An arginine on a surface loop sits at the heart of the site we are looking at today, where both chains of an antibody Fv reach it. The target is the reductase subunit of 3-ketosteroid-9-alpha-hydroxylase from Actinomycetes, or possibly one domain of it.

Here is the target: MAQPGMVTIHLDRKMVSVPLVPGETLLECARRAGLDPPFNCEAGNCGTCMARLTEGGATMRINDALDDSEVADGYILTCQGIPDTPSITVRYE

And here is the starting antibody: VH: EVQLQQSGAELVKPGSSVKISCKTSGDSFSSYFMNWVKQSHGKSLEWIGNIYTYYGTTRYNQKFKGKATLTVDKSSSTAYIQLNSLTSEDSAVYYCAREMTIKVKTGIIDPEYWGQGTTLTVSS VL: DIVMTQSPASLSASVGDTVTITCRASEFIYKSLTWYQQKQGGSPQLLVYAASKLADAVPSRFSGSGSGTQFSLKINRLQPEDFGTYYCQHLHGNFMAFGGGTKLEIK

This is the structural model for those sequences.
């Protein structure tokens, strides 16, 4: 039957998959998954929460730290990024 | 073309409630933050709160907790604000505004859209 | 809470002038600053986002600048259609803050 969406997060050589919660940011999701993701401003203006989207899609509410080429390469401010596909994978590094 | 069409002007008595609608056309009503903004005559804009349209999750400016309630009806592509216990201080123009977003990888910007405003007059 | 302090509150200028409107944030916001124009009888219209990026169809005579806590909106060769009220705005952690507005009147 229908399966819940899934978010897979890579941080510090750990990989955790958790059910997607609609409207939750990727940073919030990483915290809910029991990880300790990097953050600072949580306002989209510092880049500390940056990760790379390797599978799926997401949108950012605010992007004041990444340039156009980084966004094109799949980089995302996880404090602002909202999943918009059922399956999504992000990699912190 | 995306348009946000708000319901018409309201003239109401103190102590009553009113519900203002904001209907989206020209796009799906799927996954946006819809903001509500108050503008009293001759004054600046005040943020009331927002609602994430997919899940109905709300956030409120503390000033408007208890005064305003935000909801959505996904089947009609309509967001609502209900204002309770109205006083003359609630007389204002109320706007809905769909928040701009940026899609990762494509870089496509979903632009910001504003409704035309709804004038609320609370007449004692 | 972040407070946006906008100045001047009102400004009179002639067609062809260059004007500058400023906005100061009470805390560091880097480039997370938006400018709106509101003409009489209309809803706010996005002019500039991310401090300096022009929205679609905005004339190049408008420019935004600034980073951190100090921001400016500059209008070169002021046109009659530019009069109205200008607002700065910051979205902070799912909350919005607006400046008090600058009413631009054409002499």
């Amino acid at each position: 039957m229908a399966q819940p969406g899934m978010v897979t997060i890579h941080l510090d050589r750990k990989m955790v998959s958790v059910p997607l919660v609609p409207g939750e940011t990727l940073l919030e999701c990483a915290r809910r998954a029991g990880l300790d993701p990097p953050f600072n401003c949580e306002a989209g203006n510092c880049g500390t929460c940056m990760a790379r989207l390797t599978e799926g899609g997401a949108t950012m509410r605010i992007n004041d730290a990444l340039d156009d080429s980084e966004v094109a390469d799949g980089y995302i401010l996880t404090c602002q990024g909202i999943p918009d596909t059922p399956s999504i994978t992000v990699r912190y590094e | 073309e995306v348009q946000l069409q708000q319901s018409g002007a309201e003239l109401v008595k103190p102590g009553s409630s009113v519900k203002i609608s904001c209907k989206t056309s020209g796009d799906s009503f799927s996954s946006y933050f819809m903001n509500w903004v108050k503008q009293s005559h001759g004054k600046s804009l005040e943020w009331i709160g927002n609602i994430y349209t997919y899940y109905g999750t709300t956030r409120y400016n503390q000033k408007f907790k208890g005064k305003a309630t935000l909801t959505v009806d996904k089947s009609s592509s309509t967001a609502y604000i209900q204002l309770n216990s109205l006083t003359s201080e609630d007389s204002a123009v109320y706007y809905c505004a769909r928040e701009m977003t940026i899609k990762v990888k494509t870089g496509i910007i979903d632009p910001e859209y504003w409704g035309q405003g709804t004038t609320l007059t609370v007449s004692s | 809470d972040i407070v946006m302090t906008q100045s001047p509150a009102s400004l009179s200028a002639s067609v062809g002038d260059t004007v500058t409107i400023t906005c100061r944030a009470s805390e560091f916001i880097y480039k997370s600053l938006t400018w709106y124009q509101q003409k009489q009888g209309g809803s706010p219209q996005l002019l500039v986002y991310a401090a300096s990026k022009l929205a679609d169809a905005v004339p190049s005579r408008f420019s935004g600048s600034g980073s951190g806590t100090q921001f400016s909106l500059k209008i070169n060769r002021l046109q009659p259609e530019d009069f109205g009220t200008y607002y700065c705005q910051h979205l902070h952690g799912n909350f919005m803050a607006f400046g008090g507005g600058t009413k631009l009147e054409i002499k």

Numbering runs sequentially along each chain, without an antibody scheme. Nothing here is measured: structures and binding outcomes alike are computed predictions.

That arginine is target R61. Next to it, the third heavy-chain loop makes backbone hydrogen bonds with target A58 and M60, while the light chain meets target N45 and D64. Each candidate is made from the best design so far, which we call the baseline.

We begin with light-chain K31N, at a lysine resting against target D64. Under this swap, predicted affinity goes down. No reliable pose emerges, but a short, neutral amide probably suits the aspartate less than a long, positive side chain.

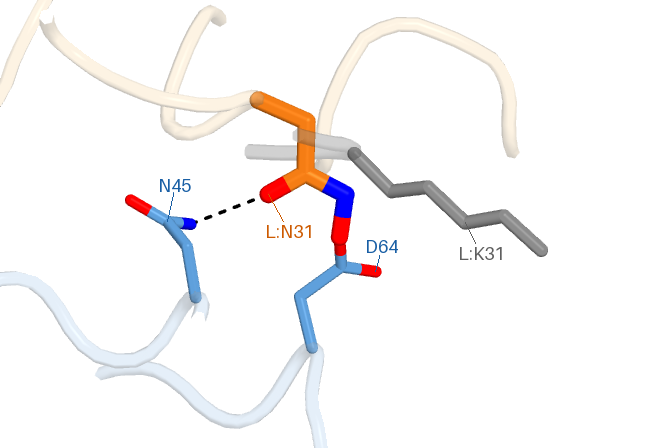
Light-chain K31N near target N45 and D64, with the old side chain gray, the new one orange and target residues blue. In every panel, a dashed line is a polar contact in that particular model; a bond that most other predictions lack is treated as absent in the text.

Heavy-chain K103P replaces a lysine that touches target T59 and forms a salt bridge with target D84. The prediction: a worse binder. Its placement is uncertain; proline removes the charge and may distort the backbone pairing on either side.

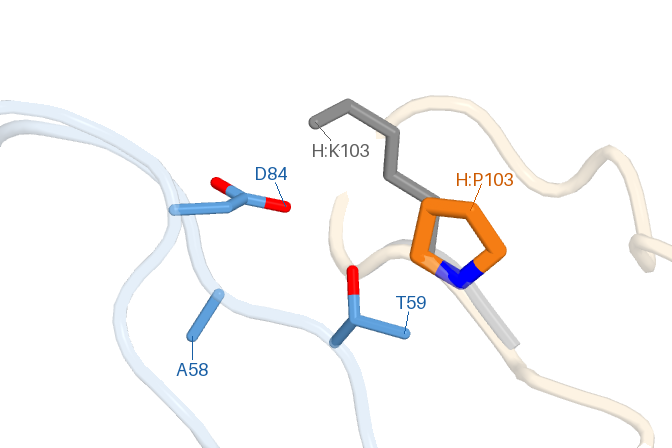
Heavy-chain K103P with target A58, T59 and D84.

Heavy-chain Y52R changes a ring lying against target G23. Assuming the binder acquires it, the complex is expected to be less stable. We have no dependable structure, though a flexible, charged side chain may be a poor substitute for an aromatic face.

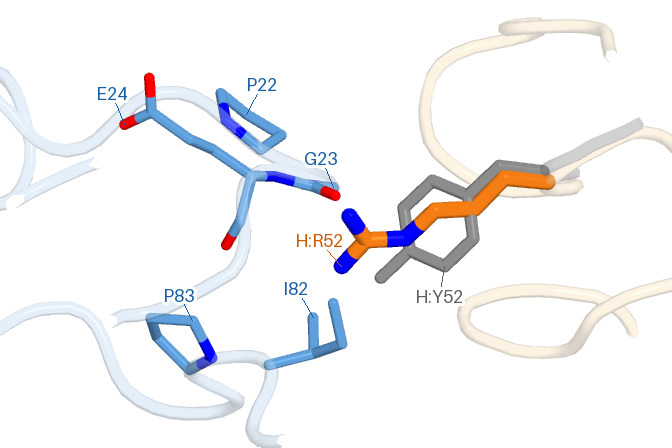
Heavy-chain Y52R, overlaid on the baseline pose, with target P22, G23, E24, I82 and P83.

Heavy-chain F33V shrinks a residue that leans on target R61. This variant is predicted to be affinity-lowering. Its contacts are unresolved, but valine plausibly cannot cover the arginine as a broad ring does.

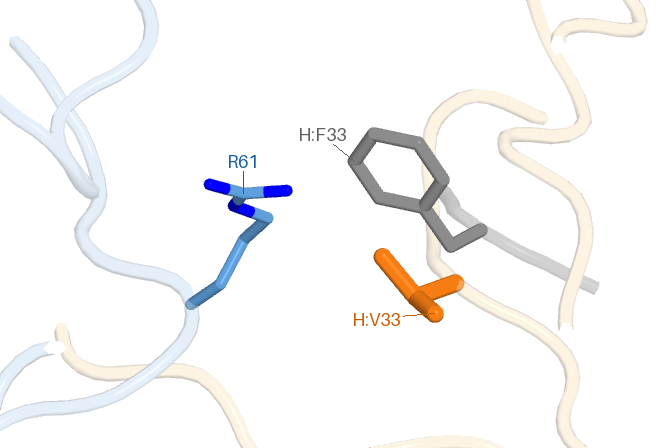
Heavy-chain F33V beside target R61.

Now take heavy-chain Y55I with light-chain I29E. The tyrosine sits against target P22, and the isoleucine grazes target N45. In the model, this candidate binds more weakly than the baseline. It has no clear pose; lost packing between ring and proline is one possible cause, the new charge another.

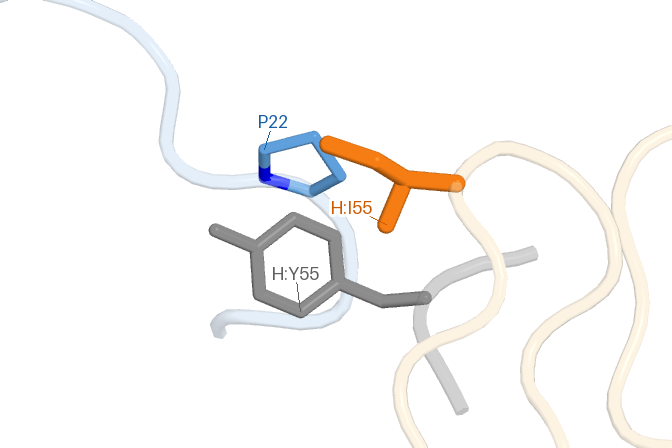
Heavy-chain Y55I beside target P22.

Light-chain K31R and G93N alter the lysine against target D64 and a glycine with no lasting target contact. With these swaps, the modelled association seems to improve, and both enter the baseline. The new arginine hydrogen-bonds to the backbone of target D64. The new asparagine bonds to target Q80 and, through its backbone, to target R61, which loses its bond to light-chain N94. Light-chain Y30 also gains contact with target C41. The richer polar network may explain the gain, though we cannot credit either swap alone.

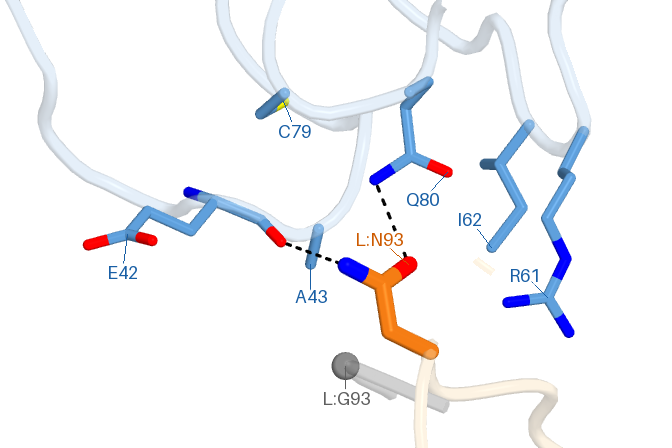
Light-chain G93N with target E42, A43, R61, I62, C79 and Q80.

Heavy-chain Y55R replaces a tyrosine now covering target P22 and G23. Under this swap, computed affinity falls. No pose is trustworthy, but, as the isoleucine candidate also suggests, this proline-glycine surface may prefer a flat ring.

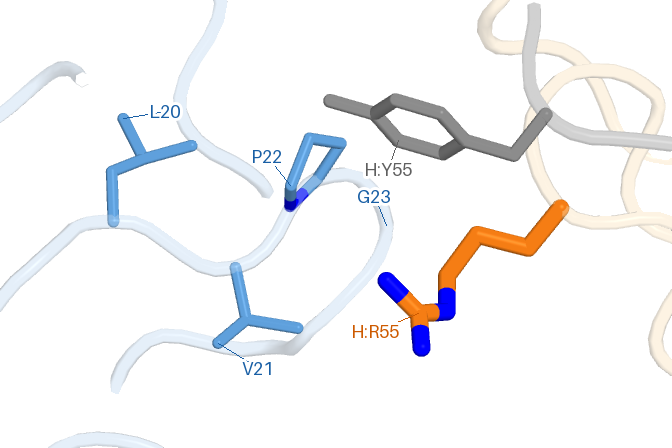
Heavy-chain Y55R with target L20, V21, P22 and G23.

Heavy-chain N50H and T101S change two marginal contacts: the asparagine brushes target R61, the threonine target T59 and M60. The prediction: a much worse binder. The geometry is unsettled, and such faint contacts do not explain so large a loss.

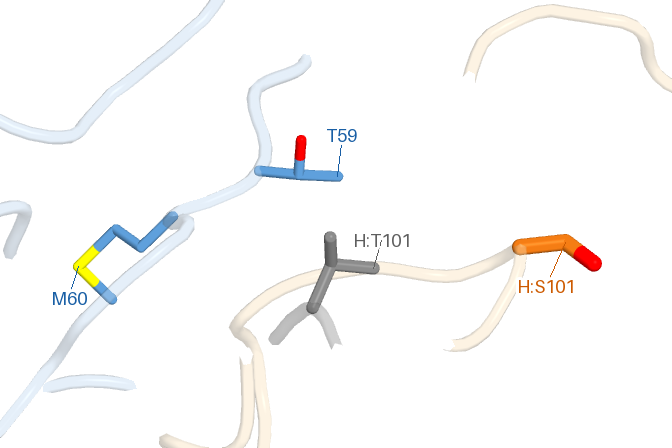
Heavy-chain T101S, overlaid on the baseline pose, with target T59 and M60.

Light-chain I29L reshapes the side chain that grazes target N45. Assuming this swap, we expect a complex about as stable as before, so the baseline stays. Leucine grazes the same residue. Heavy-chain T101 and K103 gain contacts with target T59, while light-chain Y30 loses target C41. A similar hydrophobic residue apparently serves equally well.

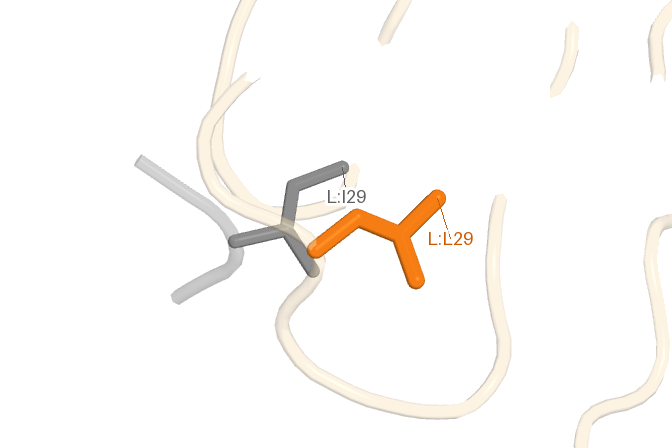
Light-chain I29L, with no target residue near enough to draw.

Heavy-chain E99A and light-chain L91K replace the salt-bridge partner of target R61 and a leucine against target I62. This variant is predicted to be strongly affinity-lowering. No convincing pose appears. Removing a negative charge while adding a positive one near the arginine is probably unfavorable, but the two effects are not separated.

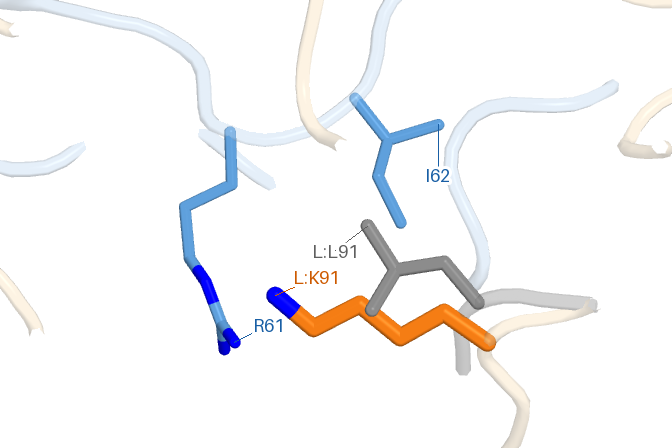
Light-chain L91K, overlaid on the baseline pose, with target R61 and I62.

Heavy-chain Y52F and I102V trim a tyrosine now just reaching target I82 and an isoleucine whose backbone pairs with target M60. In the model, this candidate binds more strongly than the baseline, and takes its place. Phenylalanine settles onto target I82, while valine keeps the backbone bond and adds packing against target M60. Heavy-chain S31 gains a hydrogen bond to target D84, and heavy-chain T101 and K103 engage target T59. Together, the slightly smaller side chains may allow a closer fit.

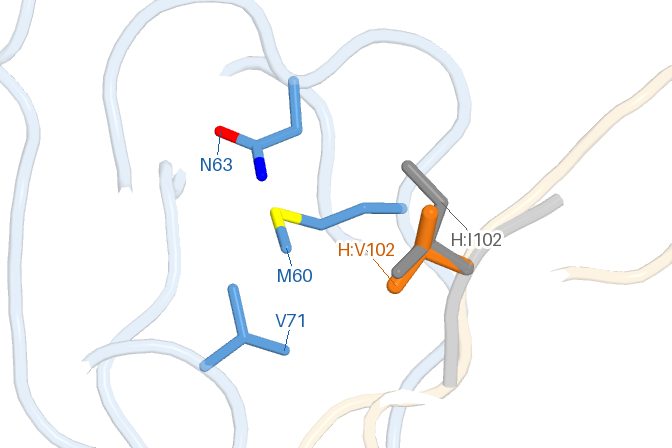
Heavy-chain I102V with target M60, N63 and V71.

Next we pair heavy-chain K103P with light-chain R31M. The lysine now hydrogen-bonds to target T59; the arginine makes a salt bridge with target D64 and a backbone bond to target N45. With these swaps, the modelled association seems to deteriorate sharply. Methionine keeps the backbone bond but loses the bridge, proline only skims target A58, T59 and V71, and heavy-chain Y55 leaves target G23. Both lost polar contacts may contribute.

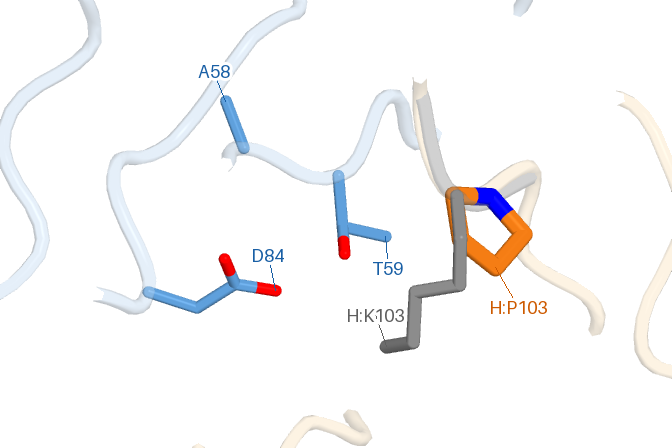
Heavy-chain K103P near target A58, T59 and D84.

Heavy-chain V104Y comes with light-chain R31N. The valine nestles among target L53, M60, G74 and I76, its backbone paired with target A58, while the arginine bridges to target D64. Under these swaps, predicted affinity drops steeply. Without a reliable pose, we can only suspect crowding by tyrosine, the missing salt bridge, or both.

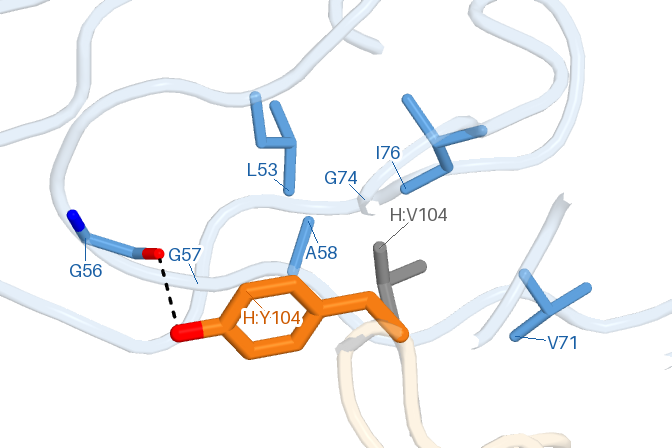
Heavy-chain V104Y with target L53, G56, G57, A58, V71, G74 and I76.

Heavy-chain M100G removes a side chain that only brushes target R61. The prediction: a far worse binder. Its placement is unclear, and that slight contact cannot account for the result. Perhaps methionine supports the loop's shape, which glycine would loosen.

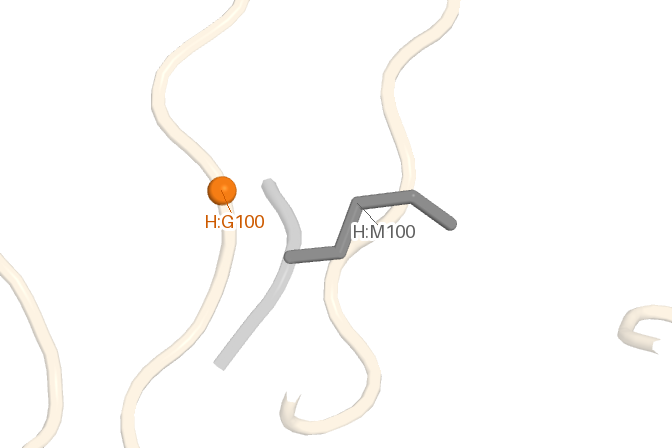
Heavy-chain M100G, overlaid on the baseline pose, with no target residue near enough to draw.

Heavy-chain T101I and light-chain L91M change a threonine against target T59 and a leucine against target R61 and I62. Assuming both, the complex is expected to be less stable. The new residues keep those partners, but light-chain S32 loses a hydrogen bond to target N45. Their altered shapes may shift the fit.

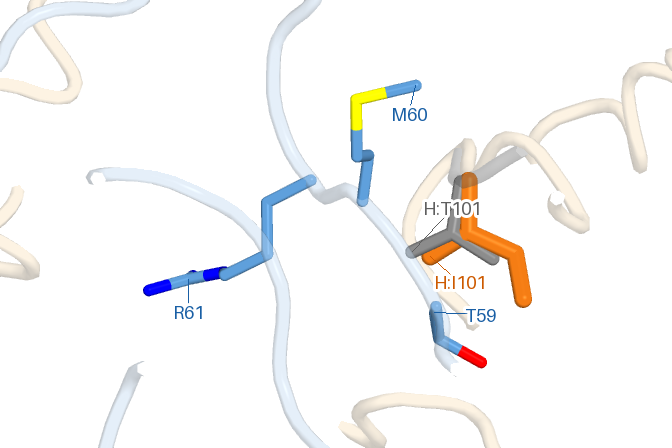
Heavy-chain T101I with target T59, M60 and R61.

Heavy-chain K105P replaces a lysine that lies against target L53 and shares a backbone hydrogen bond with target V71. This variant is predicted to be strongly affinity-enhancing, and becomes the baseline. Proline gives up that bond and only lightly meets target L53, G56, G57, V71, A72 and G74, so contacts do not explain the gain. It may hold the loop in a shape suited to binding.

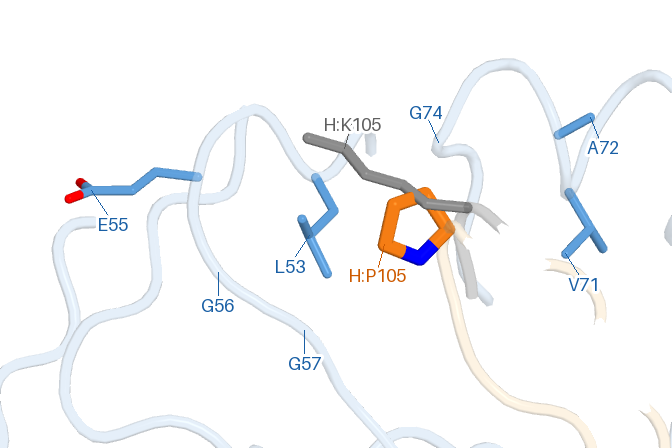
Heavy-chain K105P with target L53, E55, G56, G57, V71, A72 and G74.

Heavy-chain S31A takes the hydroxyl from a serine that hydrogen-bonds to target T59 and D84. In the model, this candidate binds about as strongly as the baseline, and is not kept. Alanine still rests against target D84, and light-chain K53 gains a bond to the backbone of target N63. The serine's bonds seem dispensable, or compensated.

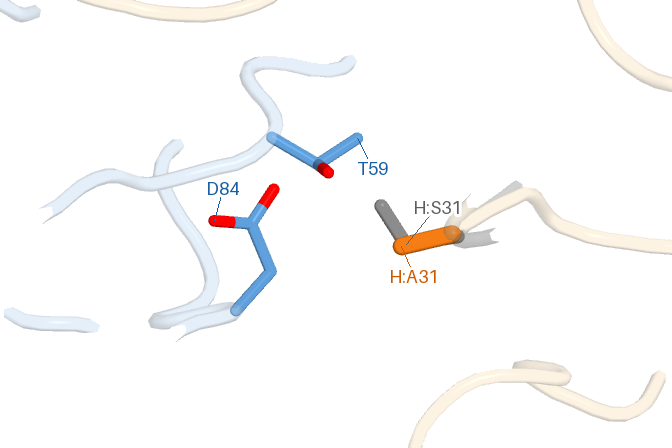
Heavy-chain S31A with target T59 and D84.

Heavy-chain V104R and light-chain I29N replace the valine among target L53, M60, G74 and I76, and the isoleucine near target N45. With these swaps, the modelled association seems to deteriorate. Arginine retains the backbone bond to target A58 and adds bonds to the backbones of target V71 and Y75, but keeps only target I76 as a packing partner. Asparagine skims target A43 and N45. Elsewhere, heavy-chain E99 and P105 gain packing, while light-chain A50 loses target D64. The new hydrogen bonds may not repay the lost hydrophobic fit, although the light-chain swap could share the blame.

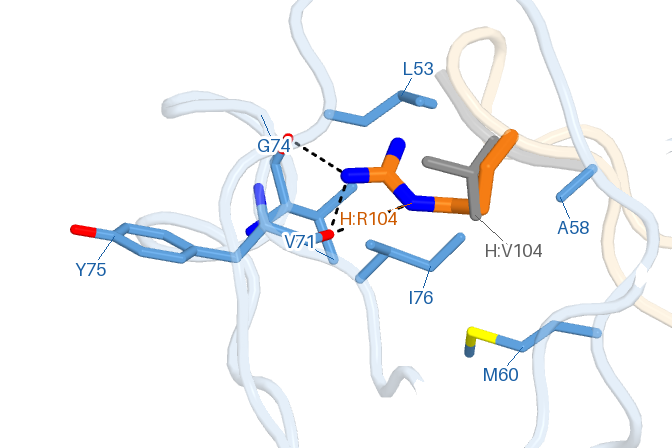
Heavy-chain V104R with target L53, A58, M60, V71, G74, Y75 and I76.

Our best design therefore carries heavy-chain Y52F, I102V and K105P, with light-chain K31R and G93N. It is predicted to bind far better than the start, with a confidently modelled interface.

Here is its sequence: VH: EVQLQQSGAELVKPGSSVKISCKTSGDSFSSYFMNWVKQSHGKSLEWIGNIFTYYGTTRYNQKFKGKATLTVDKSSSTAYIQLNSLTSEDSAVYYCAREMTVKVPTGIIDPEYWGQGTTLTVSS VL: DIVMTQSPASLSASVGDTVTITCRASEFIYRSLTWYQQKQGGSPQLLVYAASKLADAVPSRFSGSGSGTQFSLKINRLQPEDFGTYYCQHLHNNFMAFGGGTKLEIK

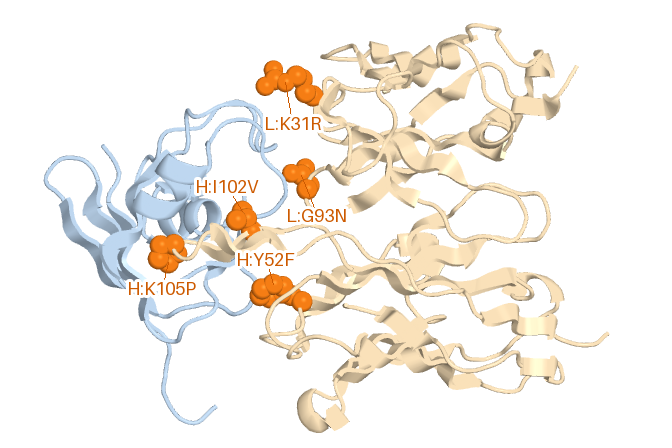
The whole final complex, with the target pale blue, the binder pale orange and side chains that differ from the start as orange spheres.

So what does this target want? Around target R61, the predictions favor an aromatic ring at heavy-chain 33 and, judging from paired swaps, an acid at heavy-chain 99 and leucine at light-chain 91. They favor a long, positive residue at light-chain 31 for target D64, and rings at heavy-chain 52 and 55 for target I82 and P22. Asparagine at light-chain 93 belongs to a favorable pair, though its contacts do not persist in the final model.

Along target A58 to M60, the predictions favor backbone pairing by compact hydrophobic residues at heavy-chain 102 and 104, with methionine at heavy-chain 100 and threonine at 101 retained. Proline depends on position: it is strongly favored at heavy-chain 105 and disfavored at heavy-chain 103. What they advise against is trading those rings for arginine, putting bulky residues at heavy-chain 104 or glycine at heavy-chain 100, and removing the charged partners of target R61 and D64.